User: My target is a response regulatory domain-containing protein from Bacteroidota, possibly just one domain of it, and my binder is a 68-residue minibinder.

Target: MKEIKILIVENEVGYIETAFEYMNDLYYDNRLDFKIIAKSQDLPSNQNLENYDIIFLDISLAKSSELDGIGILRKINSDNILIKKLVILTGNHNIQEKLKENGLGVYPIVTKPIDFNDLLKVIG

Starting binder: MASRRIRRVMKKILRLAKETGADPQEIFDFEVRNPPEDEGDEDEVIEKLKEFLRENGMFELLRALEEL

Computed backbone of the complex, before any changes:
């Protein structure tokens, strides 16, 4: 079976790990190979970013993160990093407008609190 | 540390929910509302889970949990 390589950029590590661990066990027969980082400083190299099948990005990161999610999106665009699929995690339903104001694209959104069906739709 | 035991219990209950037609989302939502804060809370969380299962008529899940 083919693994699905996922990077999750999220400050609420325990919460997101629990959600994805349950998803993996319940729906994916442990085929999800997911990694969680809490800060922009912990981002892998540009080359490694391109190897992920999906990146989940929470826009609101901790103050200790050098870049927030908007900053990370700007870096991806500026460095011309080719991301296969990027999904926004957010508790804020107005995030598409904020992305537009920052000259950024339109992305799939998963709202918090996490619904397993929303994750199923974006992961496939 | 507390999350390891609760996580193992929750996985078993979630699998059984899926197999018996109960909604795994409702079980996950319960955990989100009742997060274990430290190791001392595990038994309290388990008792709250039993009460939740009973109140929602999920008796097969309740029976399985009581055997753990």
């Amino acid at each position: 079976m083919k693994e699905i390589k996922i990077l999750i950029v999220e400050n609420e590590v325990g919460y997101i790990e629990t959600a994805f661990e349950y998803m993996n066990d319940l729906y994916y027969d442990n085929r999800l190979d997911f990694k969680i980082i809490a800060k922009s400083q912990d981002l892998p190299s540009n080359q490694n970013l391109e190897n992920y099948d999906i990146i989940f990005l929470d826009i609101s990161l901790a103050k200790s993160s050098e870049l927030d999610g908007i900053g990370i999106l700007r870096k991806i665009n500026s460095d011309n990093i080719l991301i296969k699929k990027l999904v926004i995690l957010t508790g804020n339903h107005n995030i598409q407008e904020k992305l537009k104001e920052n000259g950024l694209g339109v992305y799939p959104i998963v709202t918090k609190p996490i619904d397993f069906n929303d994750l199923l739709k974006v992961i496939g | 540390m507390a999350s390891r035991r609760i996580r193992r219990v929750m996985k078993k209950i979630l699998r059984l929910a899926k197999e018996t037609g109960a909604d795994p989302q409702e079980i996950f939502d319960f955990e989100v509302r009742n997060p274990p804060e430290d190791e001392g809370d595990e038994d309290e969380v388990i008792e709250k889970l039993k009460e939740f299962l009973r109140e929602n008529g999920m008796f097969e899940l309740l029976r399985a949990l009581e055997e753990l």

Where is the site?

Model: It spans the target's helical residues from Tyr15 to Tyr27, along with Phe116 and the loop residues Ile114 and Asp115. The binder faces it with helices 1 and 2. All structures and outcomes here are computed predictions, with no binding measurements behind them.

User: What does Arg7Lys + Glu51Ala do? Arg7, in helix 1, forms salt bridges with target Glu17 and Glu21, hydrogen-bonds to Thr18 and touches Tyr22. Glu51, in helix 3, has no lasting target contact.

Model: The variant ranks higher and becomes the template, the design that further mutations build on. Lys7 keeps the salt bridges but not the hydrogen bond, while binder Pro24 gains target Leu26. The contacts don't reveal which mutation helps.

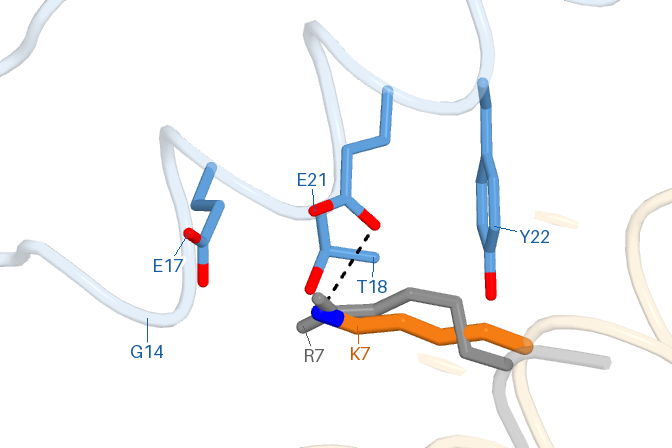
Arg7Lys near target Glu17, Thr18, Glu21 and Tyr22, with the old side chain gray, the new one orange and target residues blue. The close-ups each come from a single predicted structure, whose polar contacts are dashed; the description keeps to bonds found in a majority of the models.

User: And Lys11Arg + Phe28Leu + Val32Arg? Lys11, in helix 1, lies against target Tyr22 and Asp25. In helix 2, Phe28 meets target Ala19, Tyr22 and Phe116, and Val32 meets Tyr15.

Model: The modelled interface deteriorates sharply. Arg11 loses target Asp25 and Leu28 loses Ala19, though Arg32 reaches Pro113. Poorer hydrophobic filling may contribute, but the mutations aren't separated.

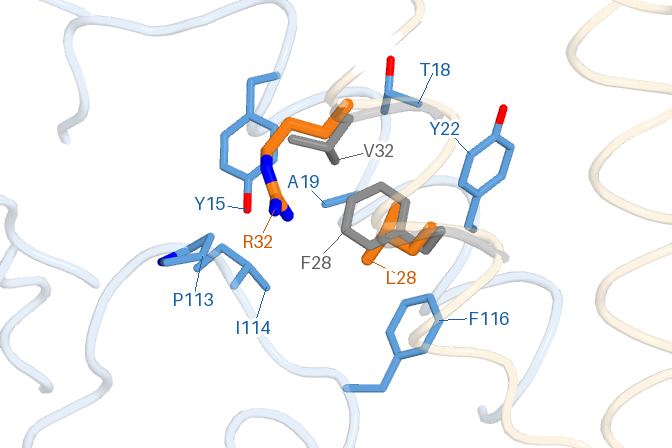
Phe28Leu + Val32Arg near target Tyr15, Ala19, Tyr22 and Pro113.

User: How about Ile6Ala + Lys11Arg? Ile6, also in helix 1, only grazes target Tyr22.

Model: That is expected to hurt badly. Ala6 makes no stable contact. Arg11 pairs with target Glu21 and Asp25, but binder Lys7 loses its salt bridges, so the charge pairing may merely have moved.

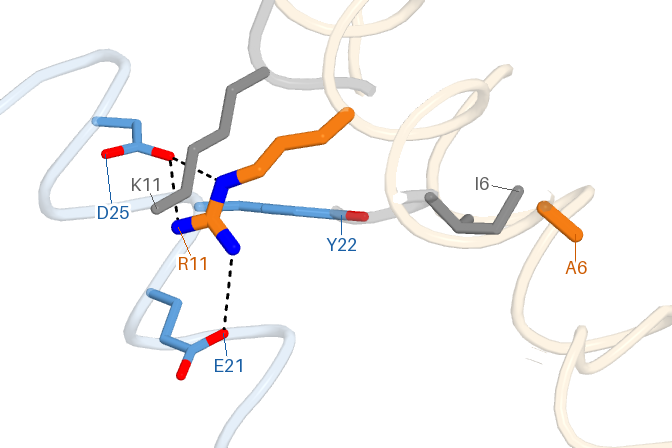
Ile6Ala + Lys11Arg near target Glu21, Tyr22 and Asp25.

User: What if Lys11Arg is the only change, replacing the lysine beside target Tyr22 and Asp25?

Model: It ranks lower, though less severely. Arg11 pairs with target Glu21 but leaves Asp25, and binder Lys7 and Pro24 lose some packing. The charge is unchanged, so arginine's broader tip probably fits less well.

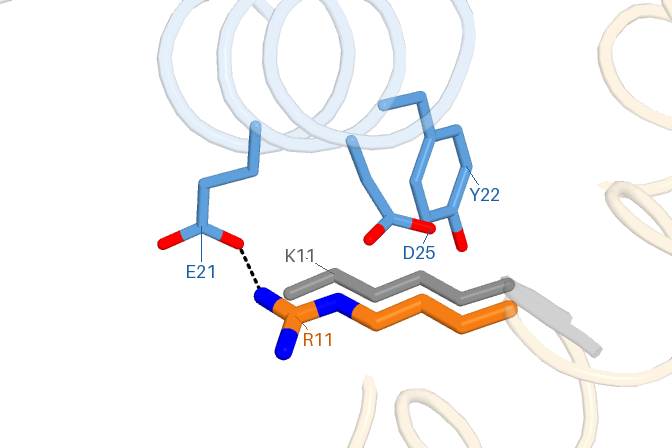
Lys11Arg beside target Glu21, Tyr22 and Asp25.

User: What about Met10Phe + Pro24Ile + Glu31Asp? Met10, in helix 1, touches target Tyr22. In helix 2, Pro24 touches target Leu26 and Phe116, and Glu31 hydrogen-bonds to Tyr22.

Model: This is predicted to be damaging. Phe10 and Asp31 preserve their contacts, but Ile24 and binder Lys18 both lose packing against target Leu26. That edge may loosen, although no single mutation can be blamed.

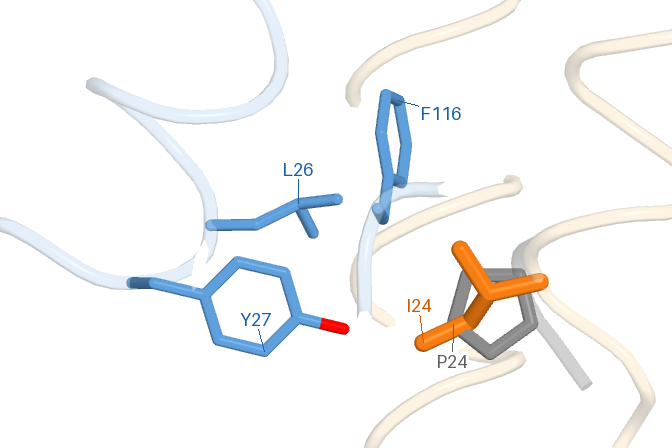
Pro24Ile near target Leu26, Tyr27 and Phe116.

User: And Met1Ser + Lys11Arg + Glu31His? Met1, at the binder's tip, brushes target Gly14 and Glu17, while Lys11 and Glu31 both contact Tyr22.

Model: The variant ranks far lower. Ser1 has no persistent contact and Arg11 keeps lysine's partners. His31 hardly reaches target Tyr22, so the missing hydrogen bond plausibly adds to arginine's cost.

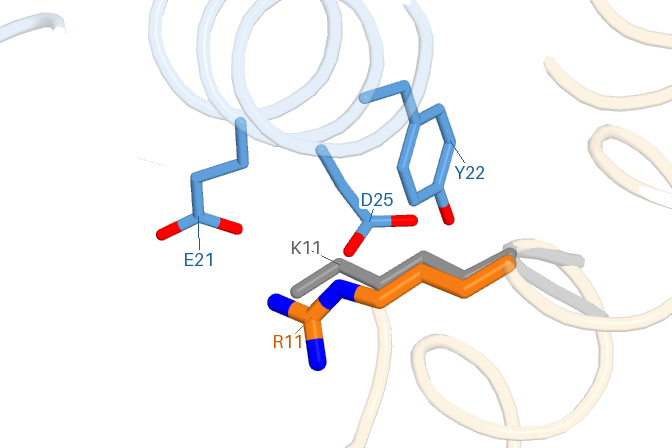
Lys11Arg with target Glu21, Tyr22 and Asp25.

User: What happens with Lys7Tyr + Pro24Ala + Gln25Ala? Lys7 pairs with target Glu17 and Glu21, and Pro24 touches Leu26 and Phe116. Gln25, in helix 2, hydrogen-bonds to the backbone of target Ile114 and Phe116.

Model: It is expected to hurt greatly, and the binder cannot be placed reliably. Removing a charge, a proline ring and backbone-binding amide together may cost too much anchoring.

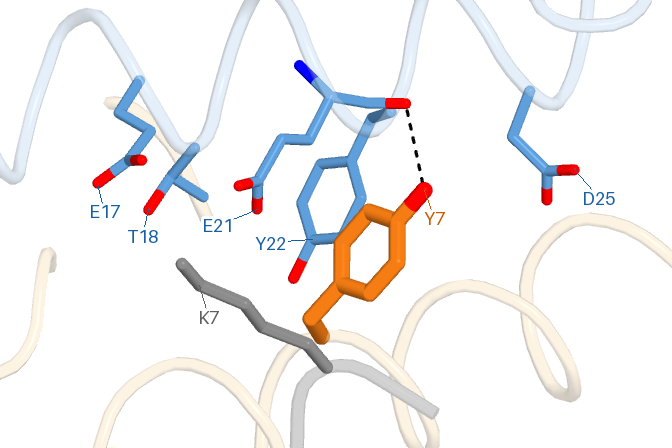
Lys7Tyr near target Glu17, Glu21 and Tyr22.

User: How does Leu14Ala fare? Leu14, in helix 1, rests on target Tyr22 and Leu26.

Model: The modelled interface improves, and this becomes the template. Ala14 keeps both partners. Binder Lys11 now pairs with target Glu21, Arg15 packs against Asp25 and Phe28 reaches Thr18, while Lys7 loses its salt bridges. The small methyl group probably lets the helices settle more snugly.

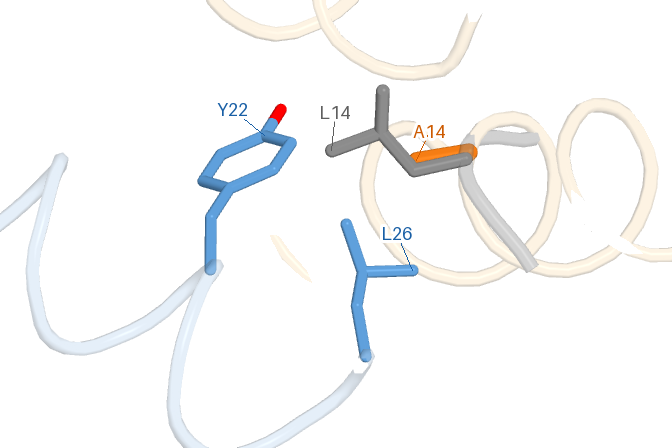
Leu14Ala facing target Tyr22 and Leu26.

User: And Ile27Thr? Ile27, in helix 2, just skims target Tyr22.

Model: It is predicted to be very damaging. Residue 27 now packs against target Tyr22 and hydrogen-bonds to it through its own backbone, so the contacts don't explain the drop. Isoleucine may support the binder's fold, being more hydrophobic and better suited to helices.

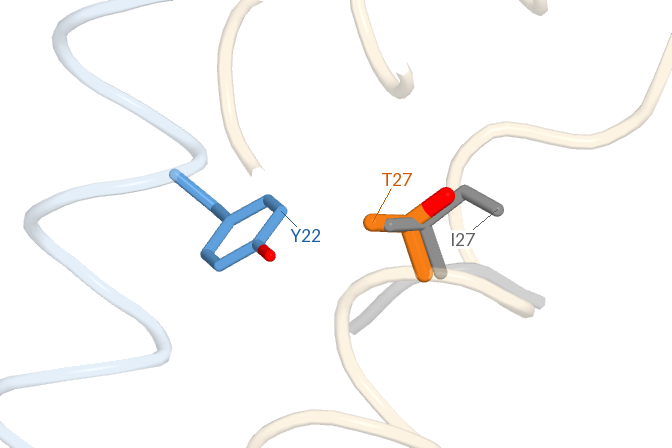
Ile27Thr beside target Tyr22.

User: What about Phe28Leu alone? Phe28 now touches target Tyr15, Thr18, Ala19, Tyr22 and Phe116.

Model: It ranks much lower. Leu28 loses target Tyr15 while keeping the rest. This aromatic-lined patch seems to need the ring's size and flat shape as well as hydrophobicity.

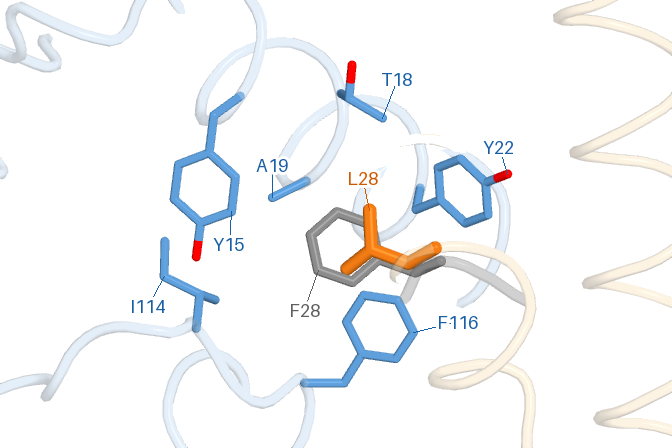
Phe28Leu among target Tyr15, Thr18, Ala19, Tyr22 and Phe116.

User: And Lys11Ala + Gln25Arg + Glu31Ile? Lys11 pairs with target Glu21, Gln25 holds the backbone of Ile114 and Phe116, and Glu31 hydrogen-bonds to Tyr22.

Model: The modelled interface deteriorates severely, leaving no trustworthy arrangement to inspect. Each mutation alters a polar attachment, and their combined loss is a likely cause.

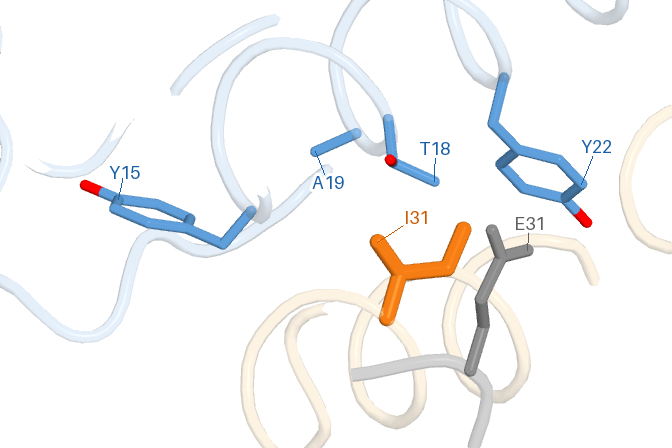
Glu31Ile near target Tyr15, Thr18, Ala19 and Tyr22.

User: What of Pro24Met + Ile27Ala? Pro24 touches target Leu26, and Ile27 lightly touches Tyr22.

Model: The pair is expected to hurt heavily, and the binder's position becomes uncertain. Both residues may help shape helix 2, which would matter beyond their modest contacts.

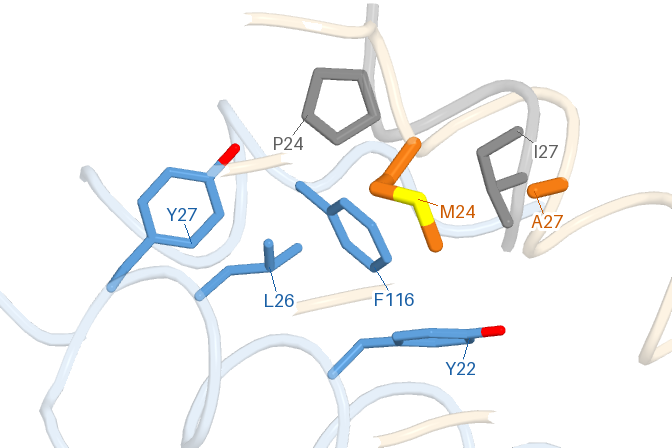
Pro24Met + Ile27Ala near target Tyr22, Leu26 and Phe116.

User: And Glu31Ile by itself? Glu31 lies against target Thr18 and Tyr22, hydrogen-bonding to the tyrosine.

Model: It ranks far lower. Ile31 still touches target Tyr22, but loses Thr18 and cannot form the hydrogen bond. As histidine also lost that bond in a much poorer variant, a well-placed acceptor appears important.

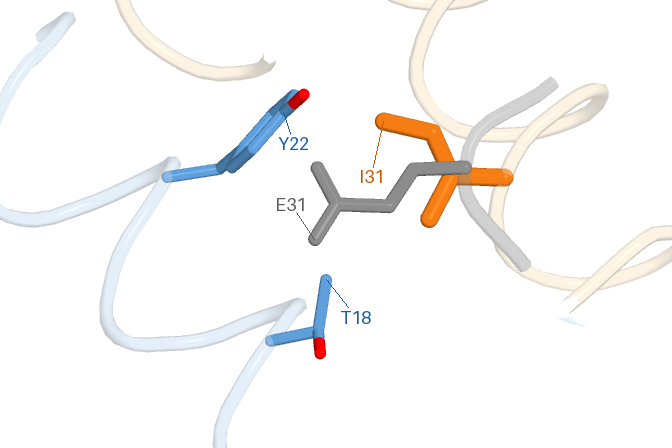
Glu31Ile beside target Thr18 and Tyr22.

User: How about Ala14Leu + Lys18Trp? Ala14 touches target Tyr22 and Leu26. Lys18, in helix 1, hydrogen-bonds to the backbone of target Leu26 and lies against Tyr27.

Model: This is predicted to be highly damaging. Leu14 loses target Leu26, and Trp18 loses both the hydrogen bond and Tyr27. The reversal undoes an earlier gain, and the added bulk may crowd this edge.

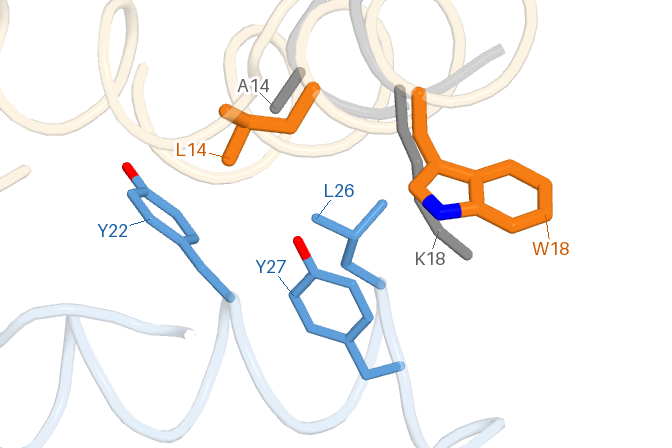
Ala14Leu + Lys18Trp near target Tyr22, Leu26 and Tyr27.

User: What does Lys11Glu do? Lys11 sits among target Glu21, Tyr22 and Asp25, with a salt bridge to Glu21.

Model: It is expected to hurt. Glu11 keeps no consistent contact, probably because the target's acids repel it. Binder Lys7 takes over the bridge to target Glu21, perhaps softening the loss.

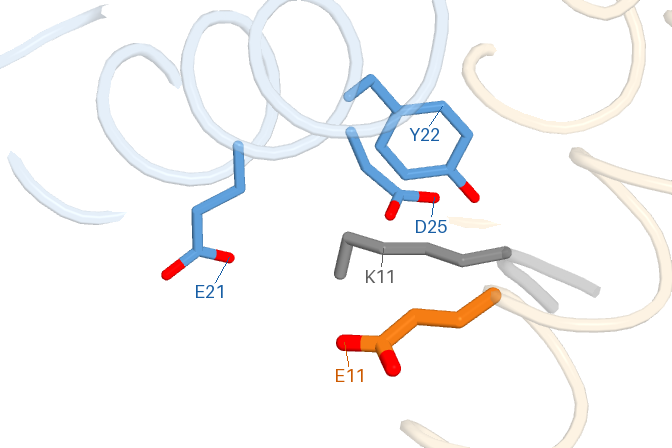
Lys11Glu facing target Glu21, Tyr22 and Asp25.

User: And Lys18Arg, replacing the lysine that contacts target Leu26 and Tyr27?

Model: It is predicted to be tolerated, ranking about level, so the template stays. Arg18 loses the packing but still hydrogen-bonds to the backbone of target Leu26, suggesting that this bond matters more.

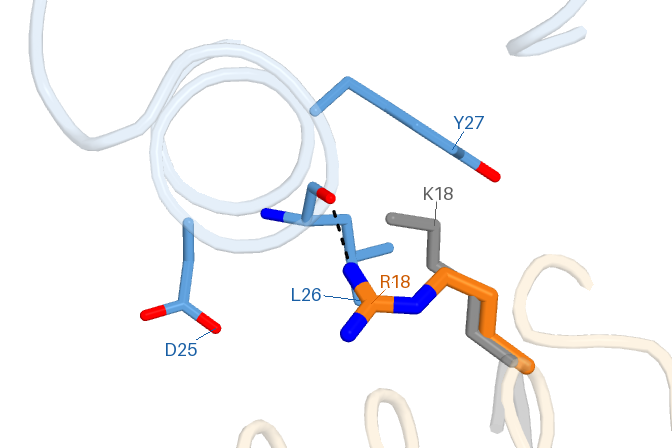
Lys18Arg near target Asp25, Leu26 and Tyr27.

User: What about Met1Ser + Glu39Asn + Asp43Pro? Met1 and Glu39 lie in loops and Asp43 in helix 3, none in regular contact with the target.

Model: The combination is predicted to be advantageous and becomes the template. The new residues also stay clear of the target, so contacts offer no explanation. Less negative charge near an acidic target, or a steadier helix 3, might contribute.

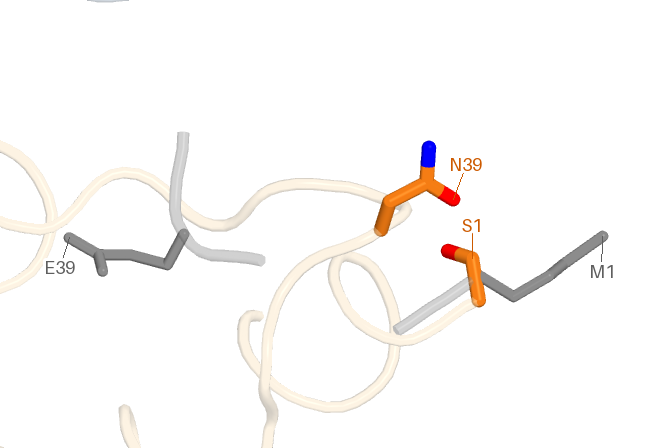
Met1Ser + Glu39Asn, with no target residue near enough to draw.

User: And Lys11Glu + Ile27Asn + Glu31Lys? All three old residues touch target Tyr22, with Lys11 also beside Glu21 and Asp25, and Glu31 supplying its hydrogen bond.

Model: The variant ranks far lower, with no dependable placement. Two charge reversals and a lost hydrophobic side chain probably compound one another, since each position was sensitive alone.

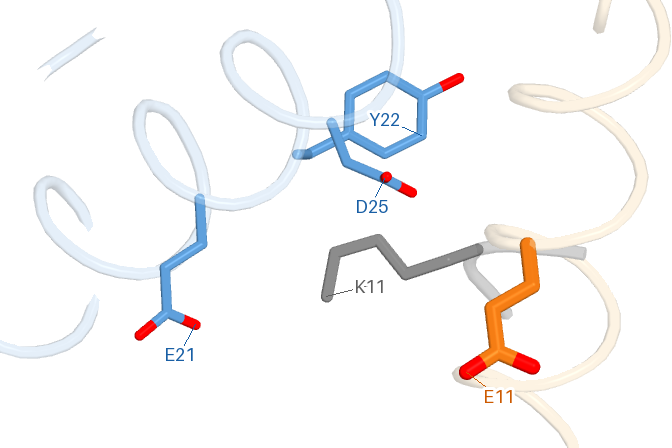
Lys11Glu near target Glu21, Tyr22 and Asp25.

User: Which design is best overall?

Model: The one carrying Met1Ser + Arg7Lys + Leu14Ala + Glu39Asn + Asp43Pro + Glu51Ala. It ranks far above the start, with a confidently predicted interface.

Final binder: SASRRIKRVMKKIARLAKETGADPQEIFDFEVRNPPEDNGDEPEVIEKLKAFLRENGMFELLRALEEL

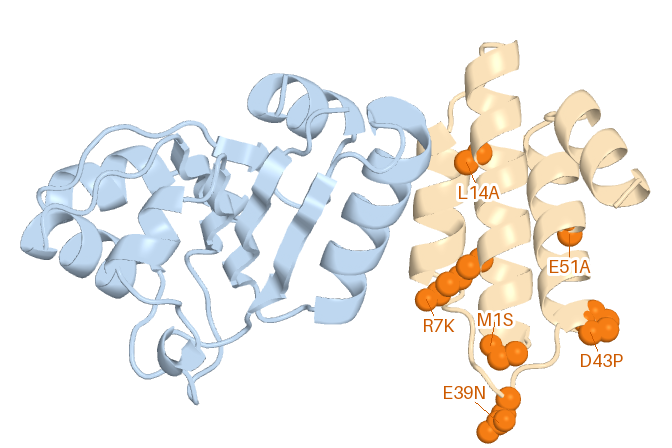
The final complex, with the target pale blue, the binder pale orange and side chains that differ from the start as orange spheres.

User: So what does this target want from a binder?

Model: The predictions favor a close fit around target Tyr22. On the binder, that means aromatic Phe28 reaching from target Tyr15 to Phe116, small Ala14 over Tyr22 and Leu26, Glu31 hydrogen-bonding to Tyr22, and hydrophobic Ile27 alongside. Binder Lys11 suits the target's acidic Glu21 and Asp25, and either lysine or arginine at 18 can bind the backbone of target Leu26.

Binder Arg15 pairs with target Asp25, Pro24 touches Leu26, Gln25 holds the backbone of Ile114 and Phe116, and Val32 meets Tyr15, though none is varied alone.

In the binder, the predictions argue against leucine at 14 or 28, arginine or glutamate at 11, threonine at 27 and isoleucine at 31.